# Reshaping a minibinder against the copper resistance protein NlpE

The target was NlpE from Bacteroidota, possibly a single domain of it: MKNKIILLVCTSLFFFSCKKEMKKEDVKADSIAIAVGETTATDMHNSQNSLDWQGTYKGITPCANCEGIETEVVLNKDMTFIIKTKYLGKGDPKTFEEKGTFVWDKTGGIISLKELKDKPNQYKVGENTLTQLDMEGKVIIGDSARMYILKK

The starting design was a 77-residue minibinder: NQQEEENEHRVHQLADRFLLRHQRLFDRVRKNGGLRAYKRLKKRTFRIVRREYYRKLRRRRRRRRRRRRRGRRRRRR

The predicted pose of the binder on its target:
Amino acid sequence: MKNKIILLVCTSLFFFSCKKEMKKEDVKADSIAIAVGETTATDMHNSQNSLDWQGTYKGITPCANCEGIETEVVLNKDMTFIIKTKYLGKGDPKTFEEKGTFVWDKTGGIISLKELKDKPNQYKVGENTLTQLDMEGKVIIGDSARMYILKK
Amino acid sequence: NQQEEENEHRVHQLADRFLLRHQRLFDRVRKNGGLRAYKRLKKRTFRIVRREYYRKLRRRRRRRRRRRRRGRRRRRR
């Protein structure tokens, strides 16, 4: 069957020619588009530039002398915050309110509430979450860690 | 009154800060002794923090009174 071998050679030449021309143009265009995409500095993805961090976060955090601290943190796009706290189970339902500005750390993953002094003022920003950090800015570890997460 | 409320709020904040700073200790106490032991440690912490706060406040008031008395004595001729 010599005709079968000749047919395979012709098919290979046709496919190889078509493939070369299409590959050359497609590869060139794709390479340019990829190179442009890589130069846009899109490899810096963090909470600040990638998450919808604006809004109101709520939770109940641990309290030394009450049932819990009802905590609300509002983050605005203008870099202002409002924090409201209410001590639960004390028979005094007073809400304490503080306002100020916040700043991102160098990673774009942590915020600091600048006006809060001598108390916890740092939060790790996640997807619809604020996680309160300790007095040294470190993640709280252990069984009670989940109690320091505020949710949107 | 407003001053008393501010002092008590500050005591609560200091006690909550202590709880956070020593969170591993409190977790360990809860694990080993249960909720009752955990609550006892929190109450003890609050009492200690409150006592130290008002002790410092009393010392500041005594120092201020001494300075005012010294100021009056310097003005006498």

The site consisted mostly of target loops, around Pro62 to Cys66, Asp118 to Pro120 and Asp134 to Ser144, along with the aromatic rings of Tyr87, Phe96 and Tyr148. The binder laid its first helix across this surface, while its second helix reached the loop around target Ala64.

Every structure and binding verdict here came from computation rather than experiment. Each mutant was built on the best design so far, the working design, and compared with it. Swapped residues always belong to the binder.

## Ala15 to Asp, Leu20 to Val

Binding was modelled for Ala15 to Asp with Leu20 to Val, a pair that hurt it badly. Val20 kept leucine's target partners, but Asp15 pressed against target Ala64, and binder Arg17 lost its hydrogen bond to target Asp118. A carboxylate may have been costly in that close space, although the swaps were not separated. Neither was kept.

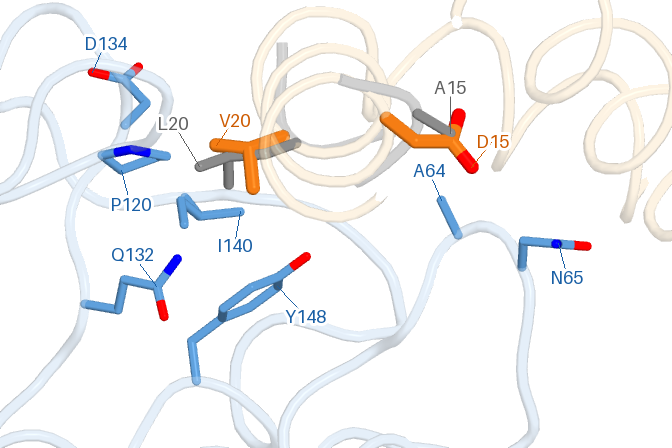
Leu20 to Val and Ala15 to Asp, with old side chains in gray, new ones in orange and target residues, including Ala64, Pro120, Ile140 and Tyr148, in blue. These views use one predicted model apiece and draw its polar contacts as dashes; the discussion ignores those that don't recur across predictions.

## Leu19 to Ile, Phe46 to Leu

The mutant combining Leu19 to Ile and Phe46 to Leu was classified as strongly reducing predicted affinity, and was dropped. Leu19 had rested on target Pro62 and Cys63, and Phe46 on target Asn65. The mutant could not be placed reliably, so it is only an inference that this loop needed those particular hydrophobic shapes.

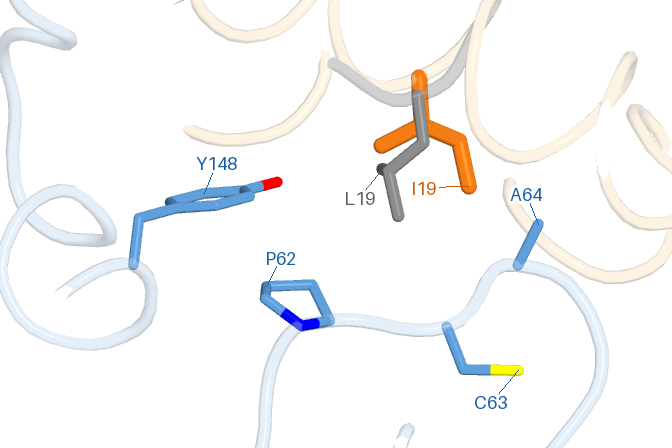
Leu19 to Ile, overlaid on the earlier design's pose, with target Pro62, Cys63, Ala64 and Tyr148.

## Ala15 to Asp, Arg17 to Asp

Ala15 to Asp with Arg17 to Asp seemed to hurt predicted binding severely. Arg17 had hydrogen-bonded to the backbone of target Asp118 and leaned on target Met135. No trustworthy pose emerged, but a negative charge near Asp118 could plausibly have been repelled. The starting design remained the working design.

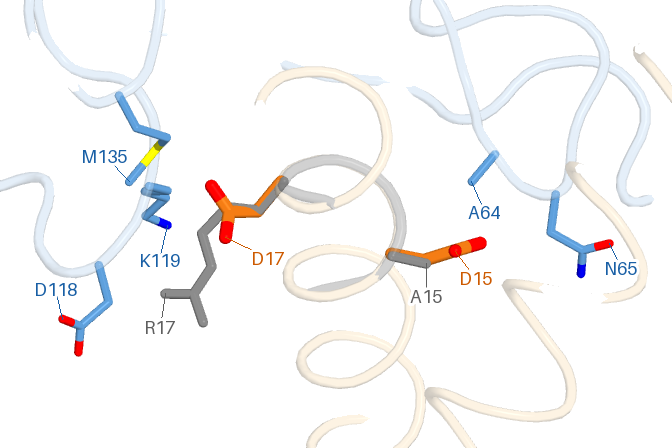
Arg17 to Asp and Ala15 to Asp, overlaid on the earlier design's pose, with target Ala64, Asp118 and Met135.

## Arg17 to Met, Arg21 to Lys, Arg75 to Gln

Swapped into the working design, Arg17 to Met, Arg21 to Lys and Arg75 to Gln boosted predicted binding. Met17 gave up arginine's hydrogen bond but nestled against target Asp118, Lys119 and Pro120 as well as Met135. A flexible, nonpolar chain probably suited that patch, though it cannot take sole credit.

Lys21 let go of target Met135, and position 75 had no stable partner before or after. Binder Arg10 traded its salt bridge with target Asp118 for a hydrogen bond to that residue's backbone. All three swaps were carried forward.

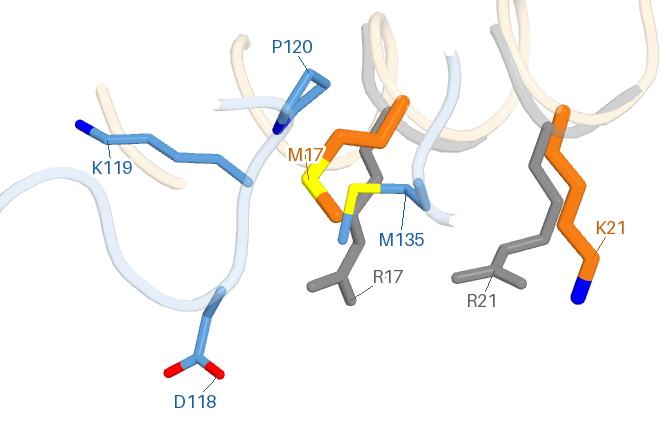
Arg17 to Met and Arg21 to Lys, with target Asp118, Lys119, Pro120 and Met135.

## His9 to Tyr, Phe46 to Met

For predicted binding, His9 to Tyr with Phe46 to Met was very harmful. His9 had touched both Tyr87 and Phe96 on the target, whereas the larger tyrosine met only Phe96, and the binder shifted. Met46 still reached target Asn65, but perhaps fitted less well than a flat ring. Both swaps were discarded.

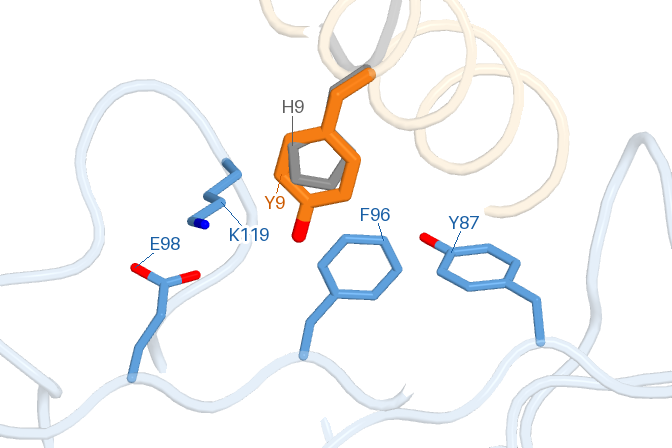
His9 to Tyr near target Tyr87 and Phe96, with the old binder overlaid on the new pose.

## Asp27 to Leu, Phe46 to Trp

Asp27 to Leu with Phe46 to Trp was predicted to leave the binder holding on far less tightly. Asp27 had hydrogen-bonded to target Ser144 and the backbone of target Asp143. Leucine's side chain cannot make such bonds and only grazed the loop, a likely cost. Trp46 stayed on target Asn65, though its bulk may also have mattered. Neither swap survived.

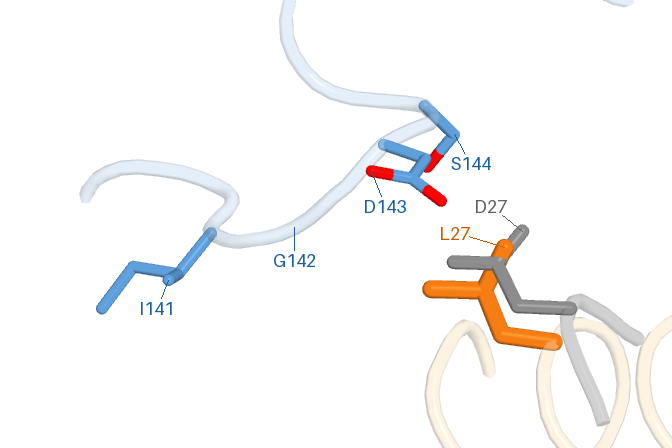
Asp27 to Leu, with target Ile141, Gly142, Asp143 and Ser144.

## Asp16 to Glu, Asp27 to Pro

Binding was computed for Asp16 to Glu with Asp27 to Pro, which weakened it. The longer Glu16 kept the hydrogen bond to target Ala64 but lost the one to target Tyr87, while Pro27 made no lasting contact. The binder moved, and its Leu19 left target Pro62 and Cys63. Lost polar anchors probably contributed, and the mutant was set aside.

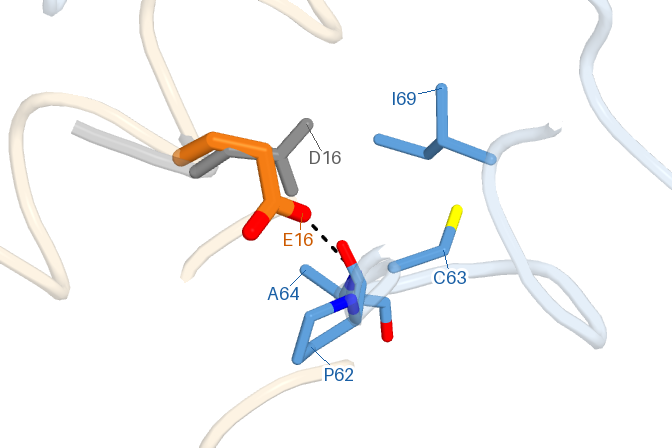
Asp16 to Glu near target Cys63, Ala64 and Ile69, with the old binder overlaid on the new pose.

## Gln13 to Leu, Lys43 to Gly

The mutant with Gln13 to Leu and Lys43 to Gly was predicted to be affinity-reducing, and was not kept. Leu13 settled against target Lys119, which glutamine had only brushed, and position 43 stayed marginal. Binder Arg10 lost its hydrogen bond to target Asp118. Glycine may also have loosened the second helix, but the contacts did not settle the cause.

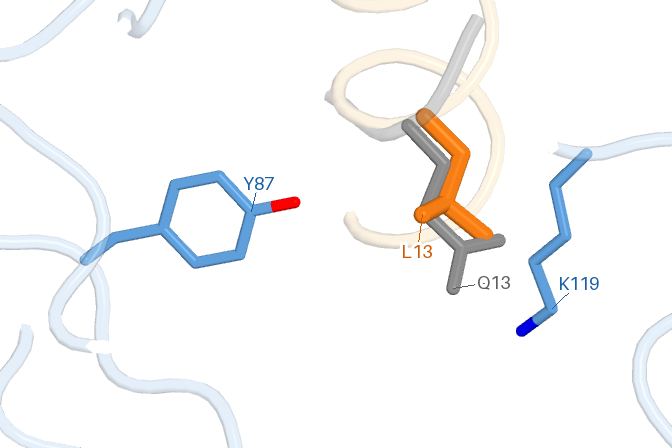
Gln13 to Leu near target Tyr87 and Lys119, with the old binder overlaid on the new pose.

## His12 to Ser, Thr45 to Asn

His12 to Ser with Thr45 to Asn seemed to help binding in the prediction. His12 had lain against target Asn65 and Tyr87. Serine kept the Tyr87 contact and added a hydrogen bond to target Lys90, while binder Leu19 gained contact with target Ala64. Position 45 had no regular partner, so the small hydroxyl at 12 was the likelier contributor. Both swaps joined the working design.

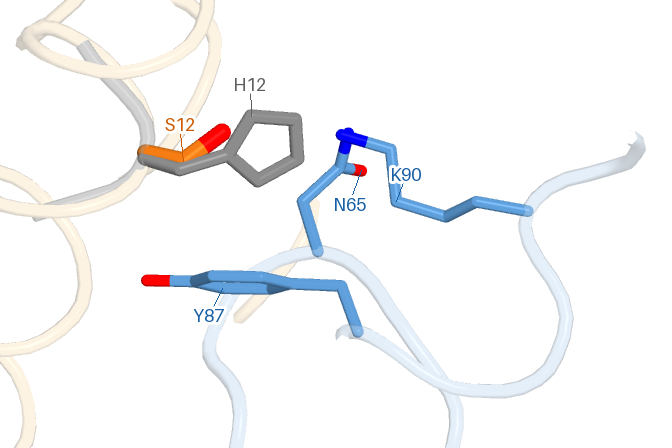
His12 to Ser, with target Asn65, Tyr87 and Lys90.

## His9 to Val, Phe46 to Thr

Introduced together, His9 to Val and Phe46 to Thr sharply impaired predicted binding. Val9 still met target Phe96, and Thr46 target Asn65, but the binder shifted and both positions 9 and 12 came off target Tyr87. Short, beta-branched residues cover less surface than rings and suit helices poorly, which may explain the loss. The working design stood.

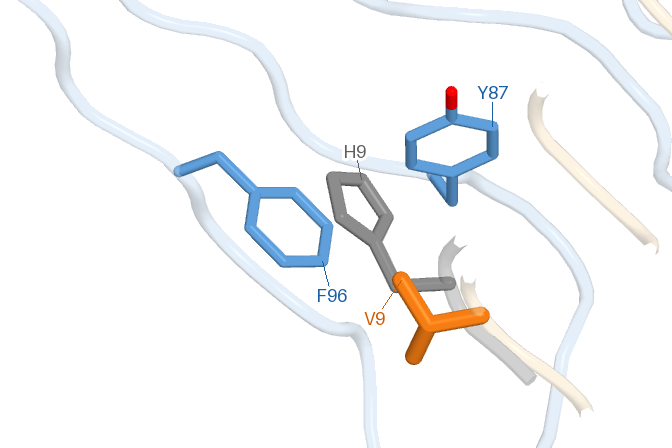
His9 to Val, with target Tyr87 and Phe96.

## Glu4 to His, Arg24 to Ala, Asn45 to Ser

For modelled binding, the combination of Glu4 to His, Arg24 to Ala and Asn45 to Ser was essentially inconsequential. Positions 4 and 45 had no firm hold on the target, and Arg24 had only skimmed target Ile141, so there was probably little to lose. The swaps were not adopted.

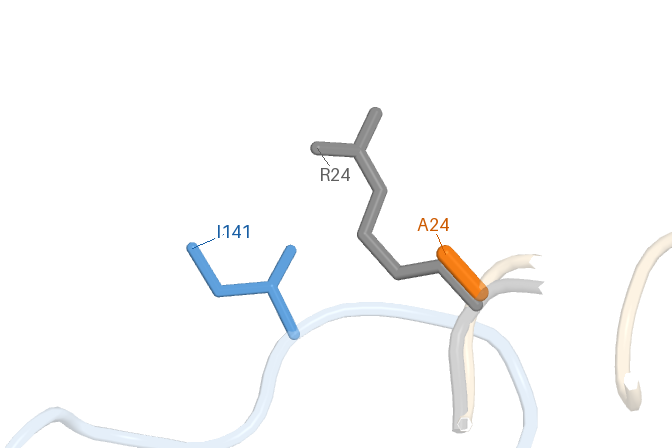
Arg24 to Ala, with target Ile141.

## Ala15 to Asp, Met17 to Thr, Lys31 to Gln

Ala15 to Asp, Met17 to Thr and Lys31 to Gln left the binder with a much weaker predicted grip. Asp15 again pressed on target Ala64, the shorter Thr17 no longer reached target Lys119, and Gln31 replaced a salt bridge to target Asp143 with a hydrogen bond. Any of these could have contributed, although Asp15 had now featured in three large losses. None was retained.

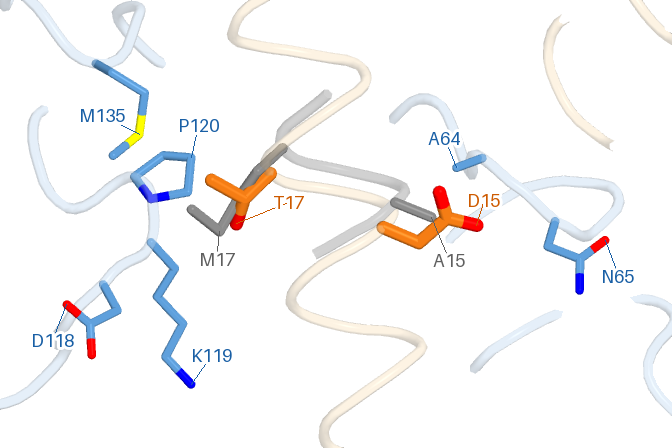
Met17 to Thr and Ala15 to Asp, with target Ala64, Lys119, Pro120 and Met135.

## Leu20 to Ala, Arg74 to Gln

Binding was modelled for Leu20 to Ala with Arg74 to Gln, which helped it. Alanine kept target Ile140 and Tyr148 while releasing Pro120 and Asp134, and position 74 stayed out of the interface.

The binder shifted, and its Gln23 gained packing and a hydrogen bond with target Tyr148. In exchange, Gln23 lost its bond to target Ile141, and binder Lys31 its salt bridge to target Asp143. The smaller side chain may have let the helix seat more comfortably. Both swaps were carried forward.

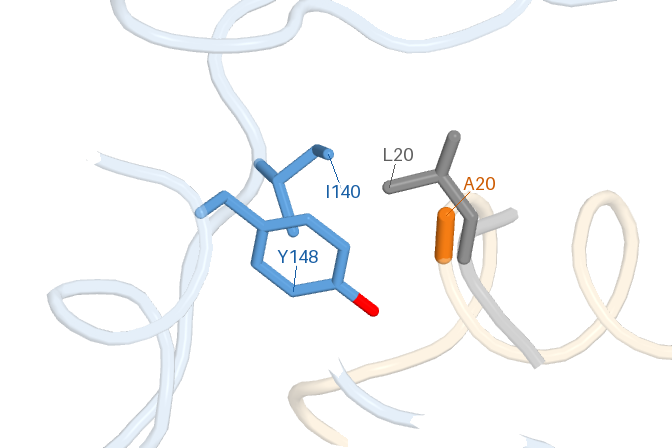
Leu20 to Ala near target Ile140 and Tyr148, with the old binder overlaid on the new pose.

## Leu25 to Ala, Lys31 to Arg, Lys56 to Gln

The mutant carrying Leu25 to Ala, Lys31 to Arg and Lys56 to Gln was computed to be roughly affinity-neutral. The pose shifted and Arg31 formed a salt bridge with target Asp143, which lysine now scarcely reached. The other two positions did not engage the target. Salt bridges compete with water, so this one may have added little. Nothing was kept.

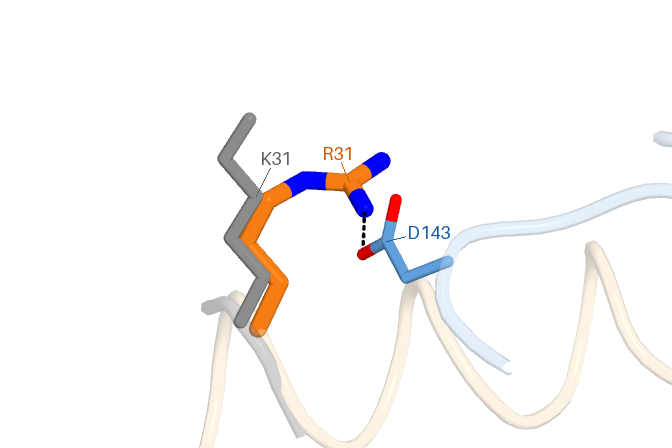
Lys31 to Arg, with target Asp143.

## Lys31 to Arg, Lys56 to Gln, Arg67 to Gly

Lys31 to Arg and Lys56 to Gln, this time with Arg67 to Gly, seemed binding-neutral in the model. The salt bridge to target Asp143 reappeared, while positions 56 and 67 had no persistent contacts. That strengthened the inference that this charge pair was optional, and the working design was unchanged.

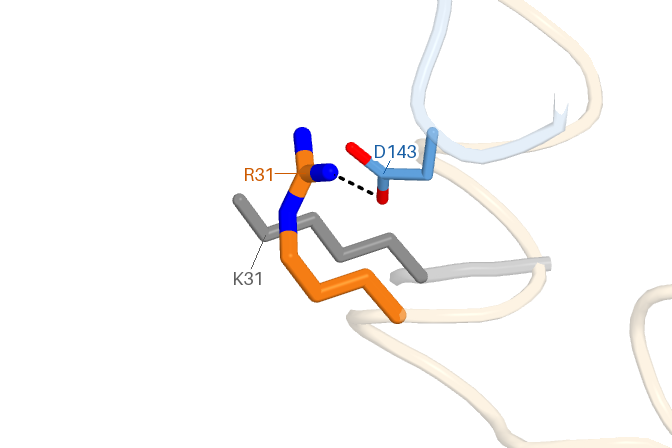
Lys31 to Arg beside target Asp143.

## Arg10 to Lys, His22 to Asn

Placed in the working design, Arg10 to Lys and His22 to Asn did not appreciably alter predicted binding. Lys10 lost arginine's hold on target Asp118, and position 22 remained unengaged. As the binder shifted, its Met17 reached Asp118 and its Lys42 bonded to the backbone of target Cys66, perhaps compensating. The swaps were left behind.

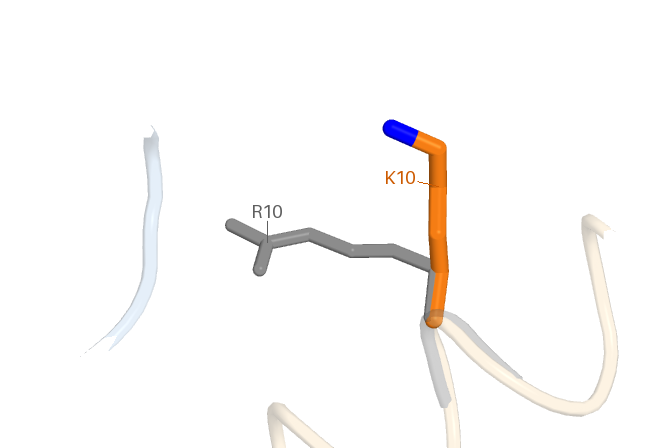
Arg10 to Lys, with the old binder overlaid on the new pose and no target residue near enough to draw.

## Phe18 to Tyr, Arg24 to Pro, Lys42 to Leu

For predicted binding, Phe18 to Tyr, Arg24 to Pro and Lys42 to Leu together made little difference. Pro24 still touched target Ile141 but, lacking an amide hydrogen, lost the bond between their backbones. Leu42 stayed on target Ala64 without lysine's hydrogen bond to target Cys63, and position 18 had no stable contact.

A new hydrogen bond from binder Ser12 to target Asn65, and a salt bridge from binder Lys39 to target Glu67, may have offset the losses. The mutant was not adopted.

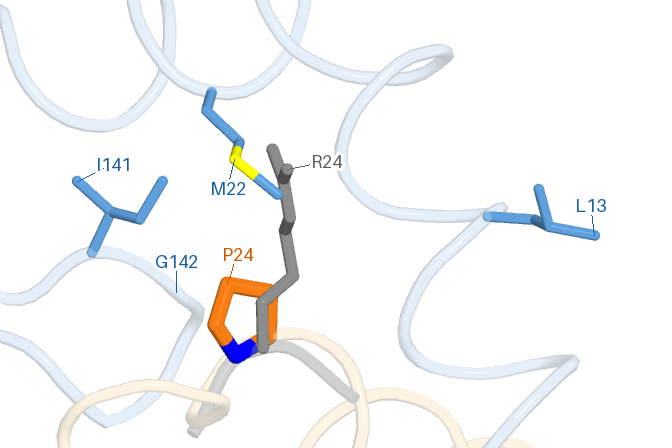
Arg24 to Pro, with target Leu13, Met22, Ile141 and Gly142.

## The resulting design

The best design overall was the one formed by adding Leu20 to Ala and Arg74 to Gln: NQQEEENEHRVSQLADMFLAKHQRLFDRVRKNGGLRAYKRLKKRNFRIVRREYYRKLRRRRRRRRRRRRRGRRQQRR

It also carried His12 to Ser, Arg17 to Met, Arg21 to Lys, Thr45 to Asn and Arg75 to Gln. Its predicted binding was far better than the starting design's. The interface was modelled with confidence and now included a salt bridge from binder Lys21 to target Glu136.

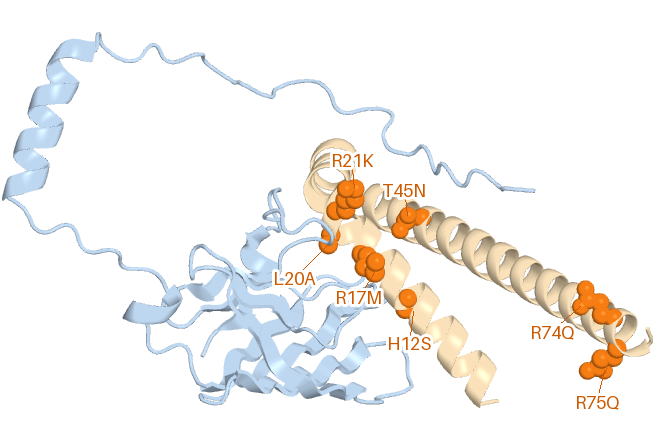
The whole final complex, with the target in pale blue, the binder in pale orange and side chains that differ from the start as orange spheres.

## What NlpE wants from a binder

The predictions favored a first helix combining polar anchors with carefully sized nonpolar residues, although swaps always came in groups and individual preferences remain inferences. The anchors were Asp16, bonding to target Ala64 and Tyr87, Gln23 at target Tyr148, and Asp27 at target Asp143 and Ser144. A small, polar Ser12 suited target Lys90.

For packing, the models favored His9 against target Tyr87 and Phe96, a flexible Met17 between target Lys119, Pro120 and Met135, Leu19 along target Pro62 to Ala64, and a small Ala20 beside target Ile140 and Tyr148. On the second helix they favored Phe46 over target Asn65, since every mutant replacing it fared far worse.

Extra charge pairing at binder position 31 brought no clear predicted gain. The predictions argued most for avoiding aspartate at 15, short polar residues at 17, replacements for His9 or Phe46, and swaps that remove the hydrogen bonds of Asp16 or Asp27.